Biochemist: The target is an HxlR family transcriptional regulator from Paenibacillus: MSEHSEHNEEYEVCTEVIGEVLKIVAVKRAVHVIGELHDGPQRFNRLRRNLGNISTQSLTVILRHLEQNGIIQRQVMPTMPVTVEYSLTEQGREFEDVLNVIHDWGASRREHRTSLGKASSLSEK

The starting design is an 82-residue minibinder: PDFGLDKHFDRAVEEFRKALKKGGVKDEKEIQELAEDYAGIFIQKMVAGKPASNLAIEEKEFQKQIKIQAEAVKELWKKLNQ

Where does it sit?

Structural biologist: On a site where helices rich in arginine and polar residues meet strands and a proline-containing loop. All structures and binding effects here are computed, not measured.

Biochemist: What about mutating the binder's glutamate 36 to aspartate and glutamine 44 to threonine?

Structural biologist: In helix 2, Glu36 forms salt bridges with target Arg48 and Arg49, while Gln44 rests against Phe44 and hydrogen-bonds to Thr60 and Tyr86. The candidate underperforms in silico. Asp36 meets target Asn45, and Thr44 only grazes Arg74 and Tyr86. Both probably lack reach, though their effects cannot be separated.

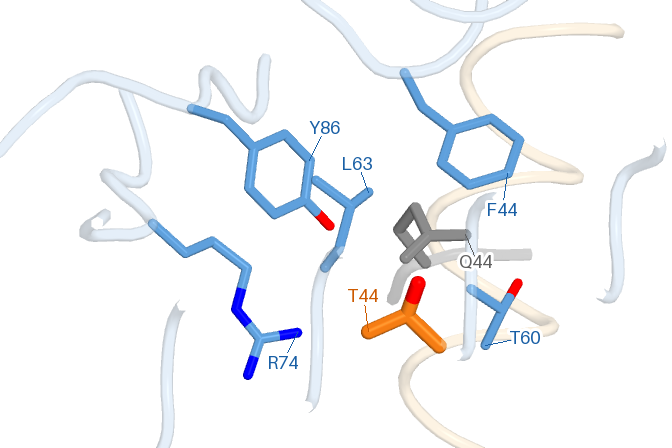
Glutamine 44 to threonine near target Phe44, Thr60 and Tyr86, with the old side chain gray, the new orange and target residues blue. Dashes in these pictures mark polar contacts in a single prediction; the text follows the consensus of the predictions, so the two can differ.

Biochemist: Aspartate 6 to threonine, with alanine 52 to histidine?

Structural biologist: Asp6, in helix 1, contacts target Thr56 and hydrogen-bonds to its backbone; loop residue Ala52 brushes Gln68. This pair underperforms badly in silico. Thr6 bonds to the target's Gln57 backbone instead, and His52 leans on Gln68. Losing the hold on Thr56 may be the cost.

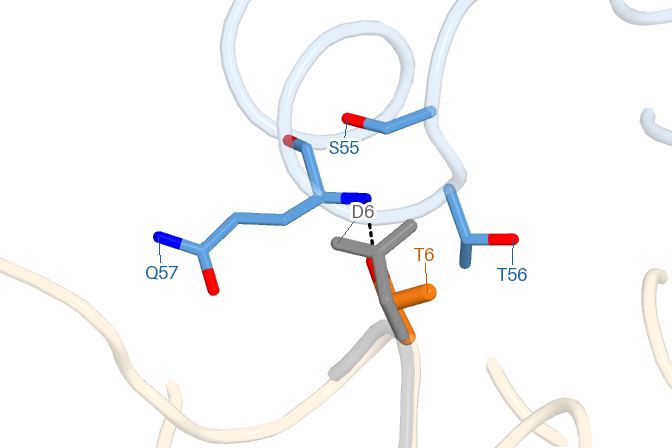
Aspartate 6 to threonine beside target Ser55, Thr56 and Gln57.

Biochemist: And phenylalanine 3 to threonine alongside aspartate 6 to threonine?

Structural biologist: Phe3, in the opening loop, lies against target Gln57 and bonds to it through its own backbone, while Asp6 holds Thr56. The candidate greatly underperforms in silico. No reliable pose emerges, perhaps because neighboring anchors change together.

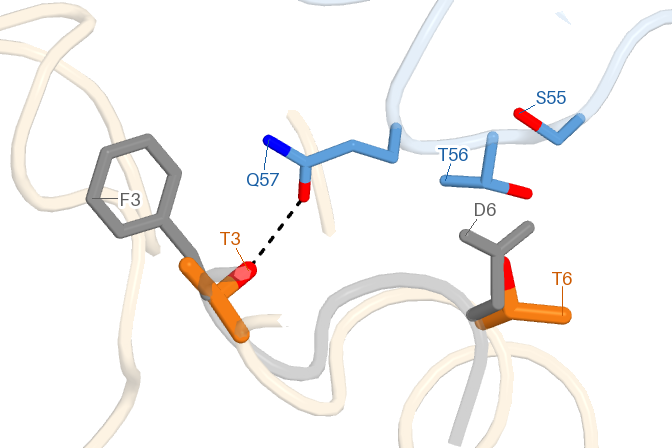
Phenylalanine 3 and aspartate 6, each to threonine, near target Thr56 and Gln57.

Biochemist: How does lysine 50 to tyrosine fare?

Structural biologist: This loop residue's backbone hydrogen-bonds to target Arg64. Computed performance is essentially unchanged. Tyr50 keeps that bond, which presumably needs no particular side chain, although binder Glu36 loses its bridge to Arg49. The starting design remains the parent sequence.

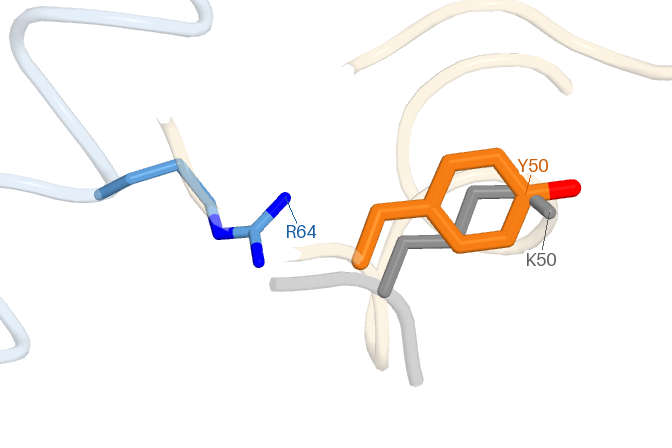
Lysine 50 to tyrosine beside target Arg64.

Biochemist: Leucine 5 to glutamine?

Structural biologist: Leu5, in helix 1, nestles against target Gln57 and Thr60. In silico, the mutation underperforms. Gln5 contacts Thr56 and Gln57 and hydrogen-bonds to Thr60, and binder Asp6 gains bonds to Thr56. Those bonds may not repay the cost of stripping water from an amide.

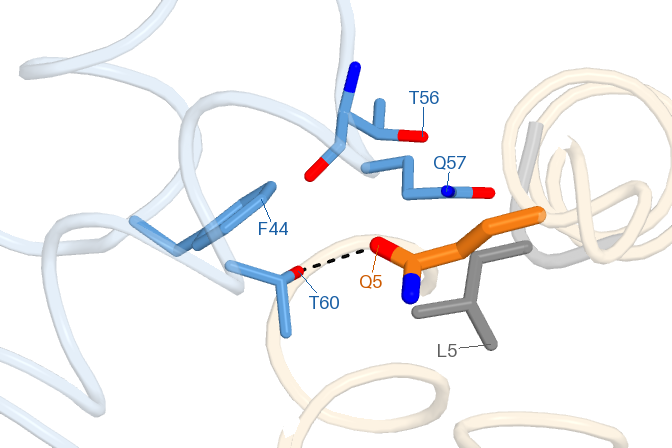
Leucine 5 to glutamine among target Thr56, Gln57 and Thr60.

Biochemist: What of phenylalanine 9 to glutamine?

Structural biologist: Further along helix 1, Phe9 presses against target Arg48 and Thr56. Its replacement underperforms by a wide margin in silico. Gln9 touches and hydrogen-bonds to Thr56 but leaves Arg48, suggesting that the ring's broad surface matters more than a polar bond.

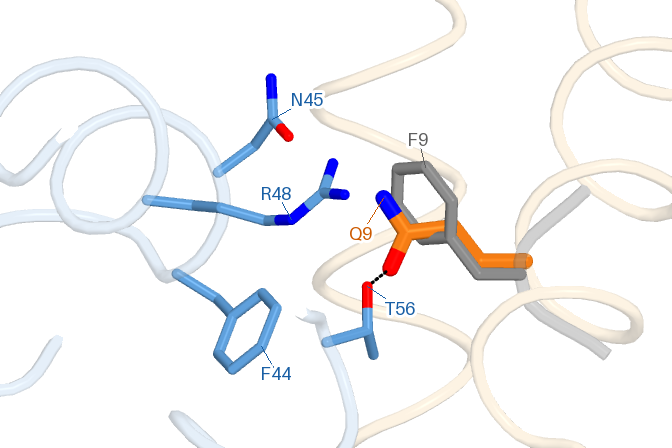
Phenylalanine 9 to glutamine near target Arg48 and Thr56.

Biochemist: Lysine 50 to methionine?

Structural biologist: Lys50 offers that backbone bond to target Arg64. The candidate roughly matches the parent sequence in silico and is not kept. Methionine preserves the bond as tyrosine does, again implying that the side chain matters little.

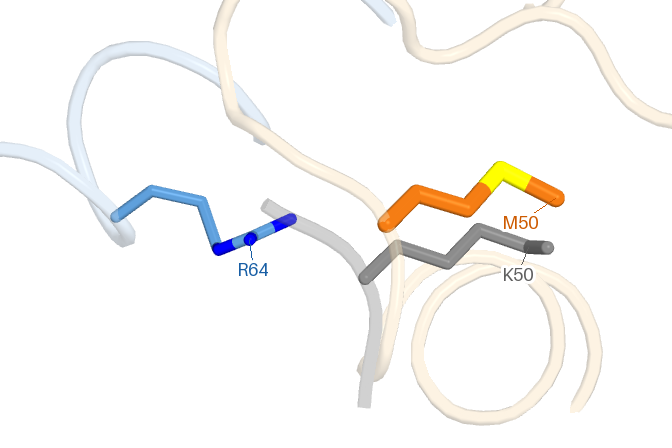
Lysine 50 to methionine beside target Arg64.

Biochemist: Aspartate 6 to proline, plus glutamate 33 to glutamine?

Structural biologist: Asp6 bonds to the target's Thr56 backbone; Glu33, in helix 2, skims Asn45 and Arg49. Together they underperform severely in silico. The binder has no dependable placement. Proline cannot supply aspartate's hydrogen bond and may distort helix 1, but neither mutation appears alone.

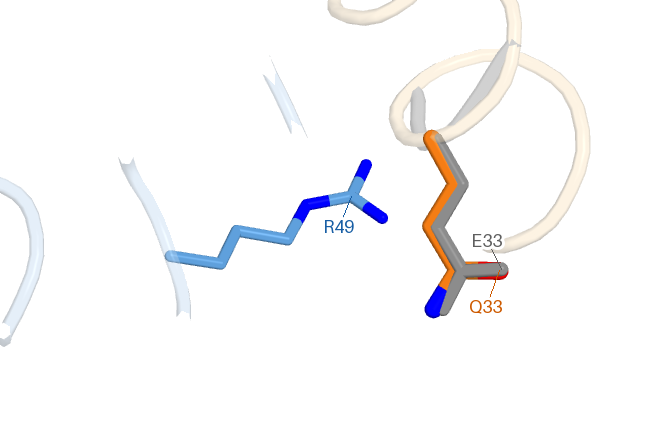
Glutamate 33 to glutamine near target Arg49, with the candidate overlaid on the earlier pose.

Biochemist: Aspartate 37 to glycine?

Structural biologist: Asp37, in helix 2, forms a salt bridge with target Arg43. Glycine underperforms in silico. It merely grazes Asn45, and binder Asp6 shifts toward Gln57. The lost charge pair and a floppier helix are plausible causes.

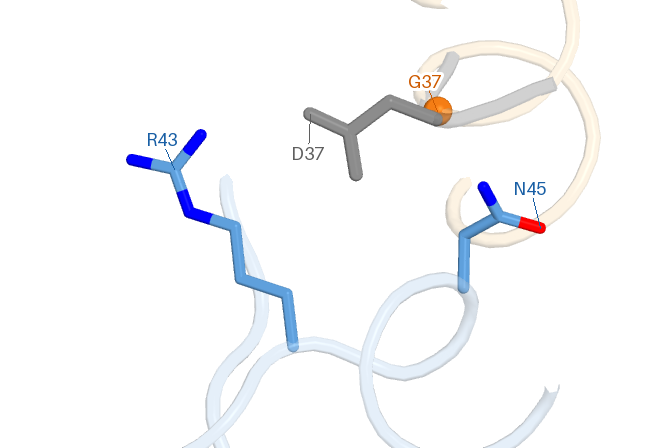
Aspartate 37 to glycine near target Arg43 and Asn45.

Biochemist: Glycine 40 to phenylalanine, with isoleucine 41 to aspartate?

Structural biologist: Both helix 2 residues make marginal contact, Gly40 with target Phe44, and Ile41 with Arg43 and Val82 through Val84. The candidate outperforms in silico and becomes the parent sequence. Phe40 settles against target Phe44, Thr56, Leu59, Leu63 and Tyr86, while Asp41 pairs with Arg74. Binder Asp37 gains a bond to Asn45, and Glu36 loses its Arg49 bridge. Filling a largely hydrophobic patch and matching a positive charge may both help.

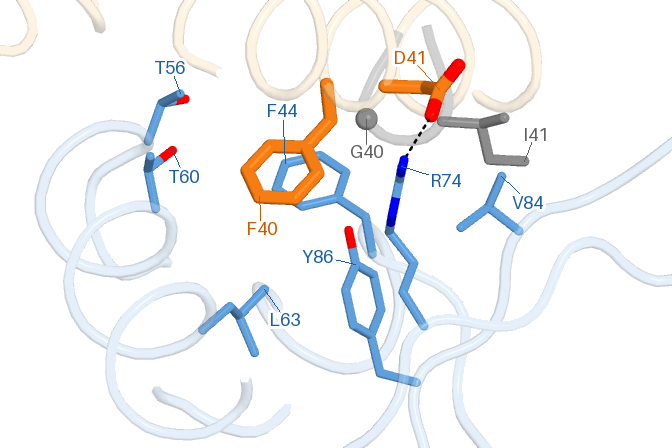
Glycine 40 to phenylalanine and isoleucine 41 to aspartate among target Phe44, Leu63, Arg74 and Tyr86.

Biochemist: Leucine 5 to asparagine and proline 51 to glutamine?

Structural biologist: Leu5 sits against target Gln57 and Thr60, and loop residue Pro51 just reaches Arg64. In silico, this combination falls far below the new parent sequence. Its pose is uncertain. A polar residue at position 5 may again be costly, as may loosening the loop.

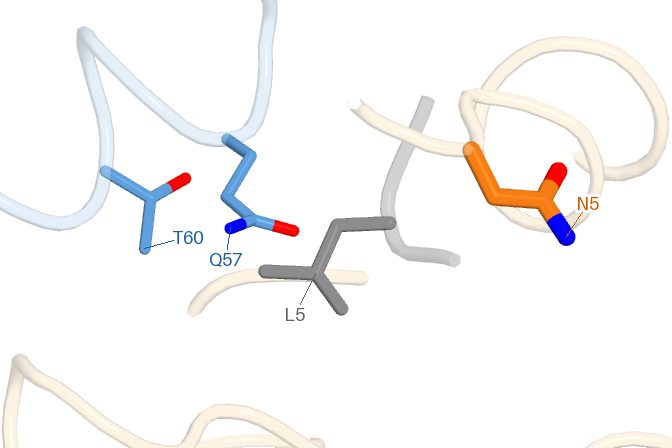
Leucine 5 to asparagine near target Gln57 and Thr60, with the candidate overlaid on the earlier pose.

Biochemist: What about leucine 34 to glutamine?

Structural biologist: Leu34, in helix 2, has only glancing contact with target Arg43. The mutation outperforms in silico and joins the parent sequence. Gln34 makes no consistent target contact, so the interface does not explain the gain.

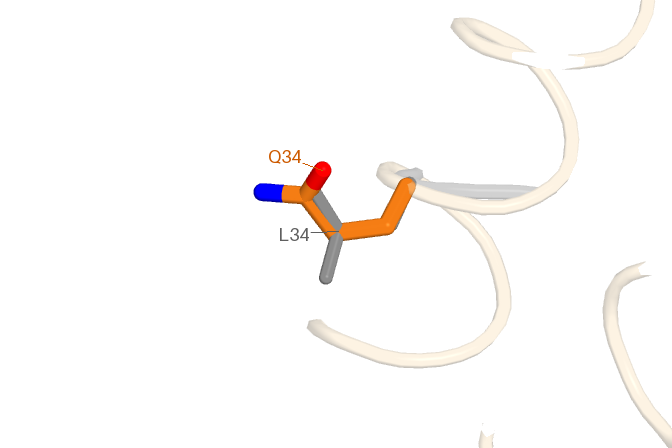
Leucine 34 to glutamine, with the old binder overlaid on the new pose and no target residue close enough to draw.

Biochemist: Glutamine 69 to valine?

Structural biologist: From helix 3, Gln69 touches target Val82 and hydrogen-bonds to its backbone. Valine underperforms in silico. It meets Pro81 instead, and binder Asp41 loses its hold on target Val84. This stretch of backbone probably needs polar partners.

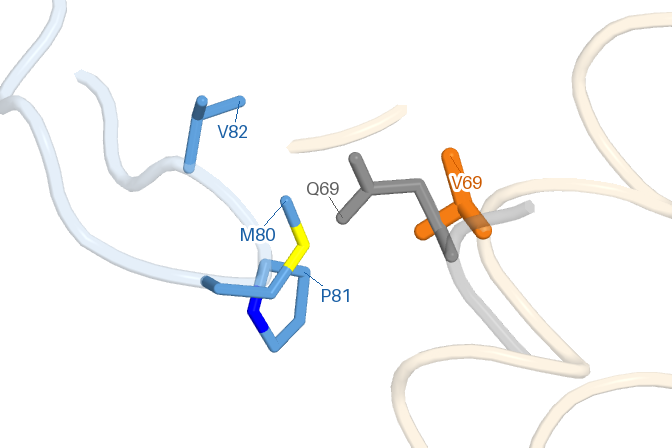
Glutamine 69 to valine beside target Met80, Pro81 and Val82.

Biochemist: Glycine 4 to glutamine, together with leucine 55 to glycine?

Structural biologist: Both occupy loops: Gly4's backbone bonds to target Gln57, and Leu55 covers Thr60, Val61 and Arg64. The pair underperforms heavily in silico. Gln4 scarcely reaches Gln57, Gly55 only brushes Arg64, and binder Lys50 loses its backbone bond. Either lost packing or altered loop geometry could be responsible.

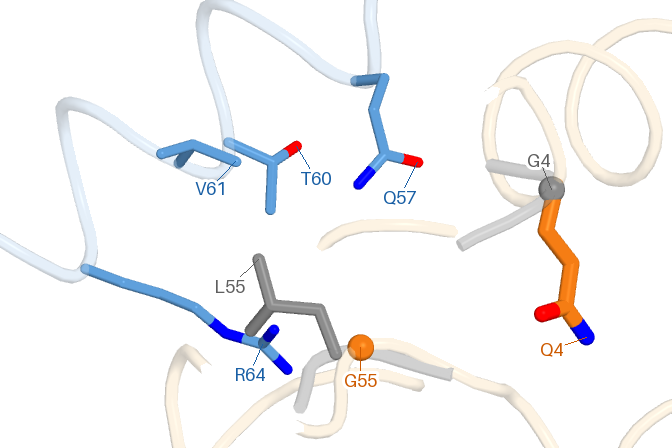
Glycine 4 to glutamine and leucine 55 to glycine near target Gln57, Thr60, Val61 and Arg64.

Biochemist: Valine 73 to alanine and leucine 76 to arginine?

Structural biologist: In helix 3, Val73 rests on target Pro81, which Leu76 grazes. The result is about level in silico, and the parent sequence stays. Ala73 still meets Pro81, and Arg76 skims Met80 and Pro81. New packing there by binder Phe16 and Gln69 may offset the smaller side chain.

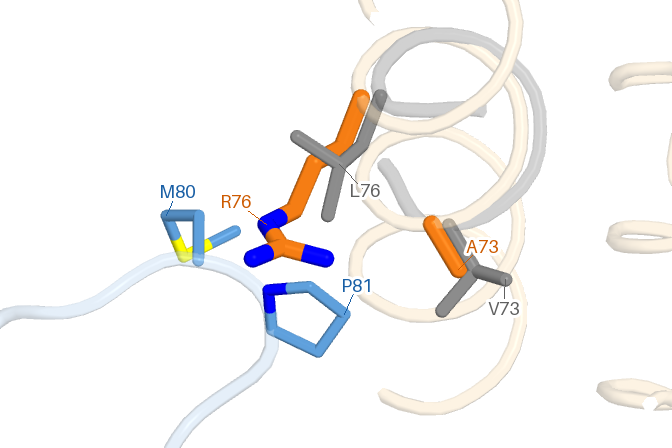
Valine 73 to alanine and leucine 76 to arginine beside target Met80 and Pro81.

Biochemist: And valine 47 to asparagine?

Structural biologist: In the parent sequence, Val47 of helix 2 lightly touches target Thr60 and Arg74. Asparagine underperforms sharply in silico. Its backbone bonds to Arg64, but binder Gly4 loses its bond to Gln57. That exchange hardly explains so large a drop.

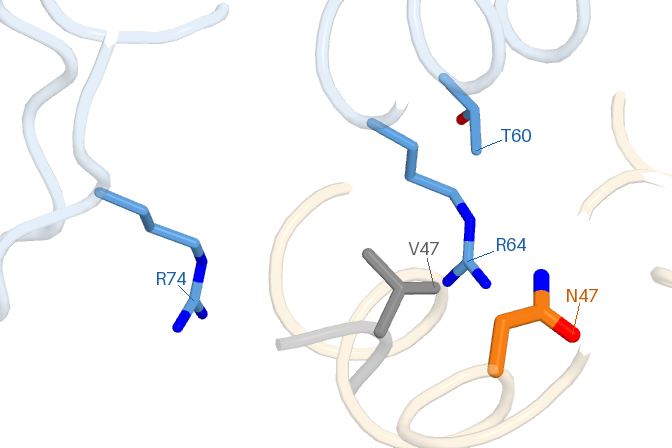
Valine 47 to asparagine near target Thr60, Arg64 and Arg74.

Biochemist: Which design comes out best overall?

Structural biologist: The one carrying leucine 34 to glutamine, glycine 40 to phenylalanine and isoleucine 41 to aspartate. It far outperforms the start in silico, with a confidently predicted interface: PDFGLDKHFDRAVEEFRKALKKGGVKDEKEIQEQAEDYAFDFIQKMVAGKPASNLAIEEKEFQKQIKIQAEAVKELWKKLNQ

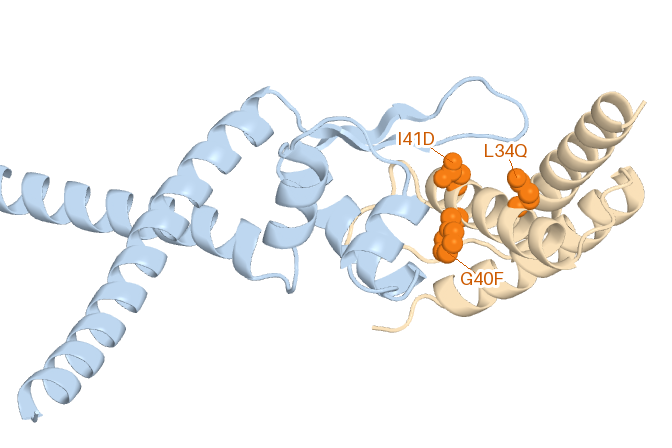
The final complex, with the target pale blue, the binder pale orange and side chains differing from the start as orange spheres.

Biochemist: So what does this target want from a binder?

Structural biologist: The predictions favor an aromatic residue flanked by acids on helix 2. In the final model, Phe40 lies against target Phe44, Asn45 and Arg48, and both Asp37 and Asp41 pair with Arg43, so the partners of positions 40 and 41 vary between models. Binder Gln44 and Gln69 supply long polar side chains for target Thr60, Tyr86 and the Val82 backbone.

Around these, the models favor hydrophobic packing from binder Leu5 and Phe9, and probably Phe3 and Leu55, with Gly4 and Asp6 hydrogen-bonding at target Thr56 and Gln57. Binder Gln34 and Val47 are preferred for unclear reasons, while position 50 tolerates change, as do 73 and 76 together. The predictions argue against shortening the polar anchors or putting amides at 5, 9 or 47, even when a new hydrogen bond appears.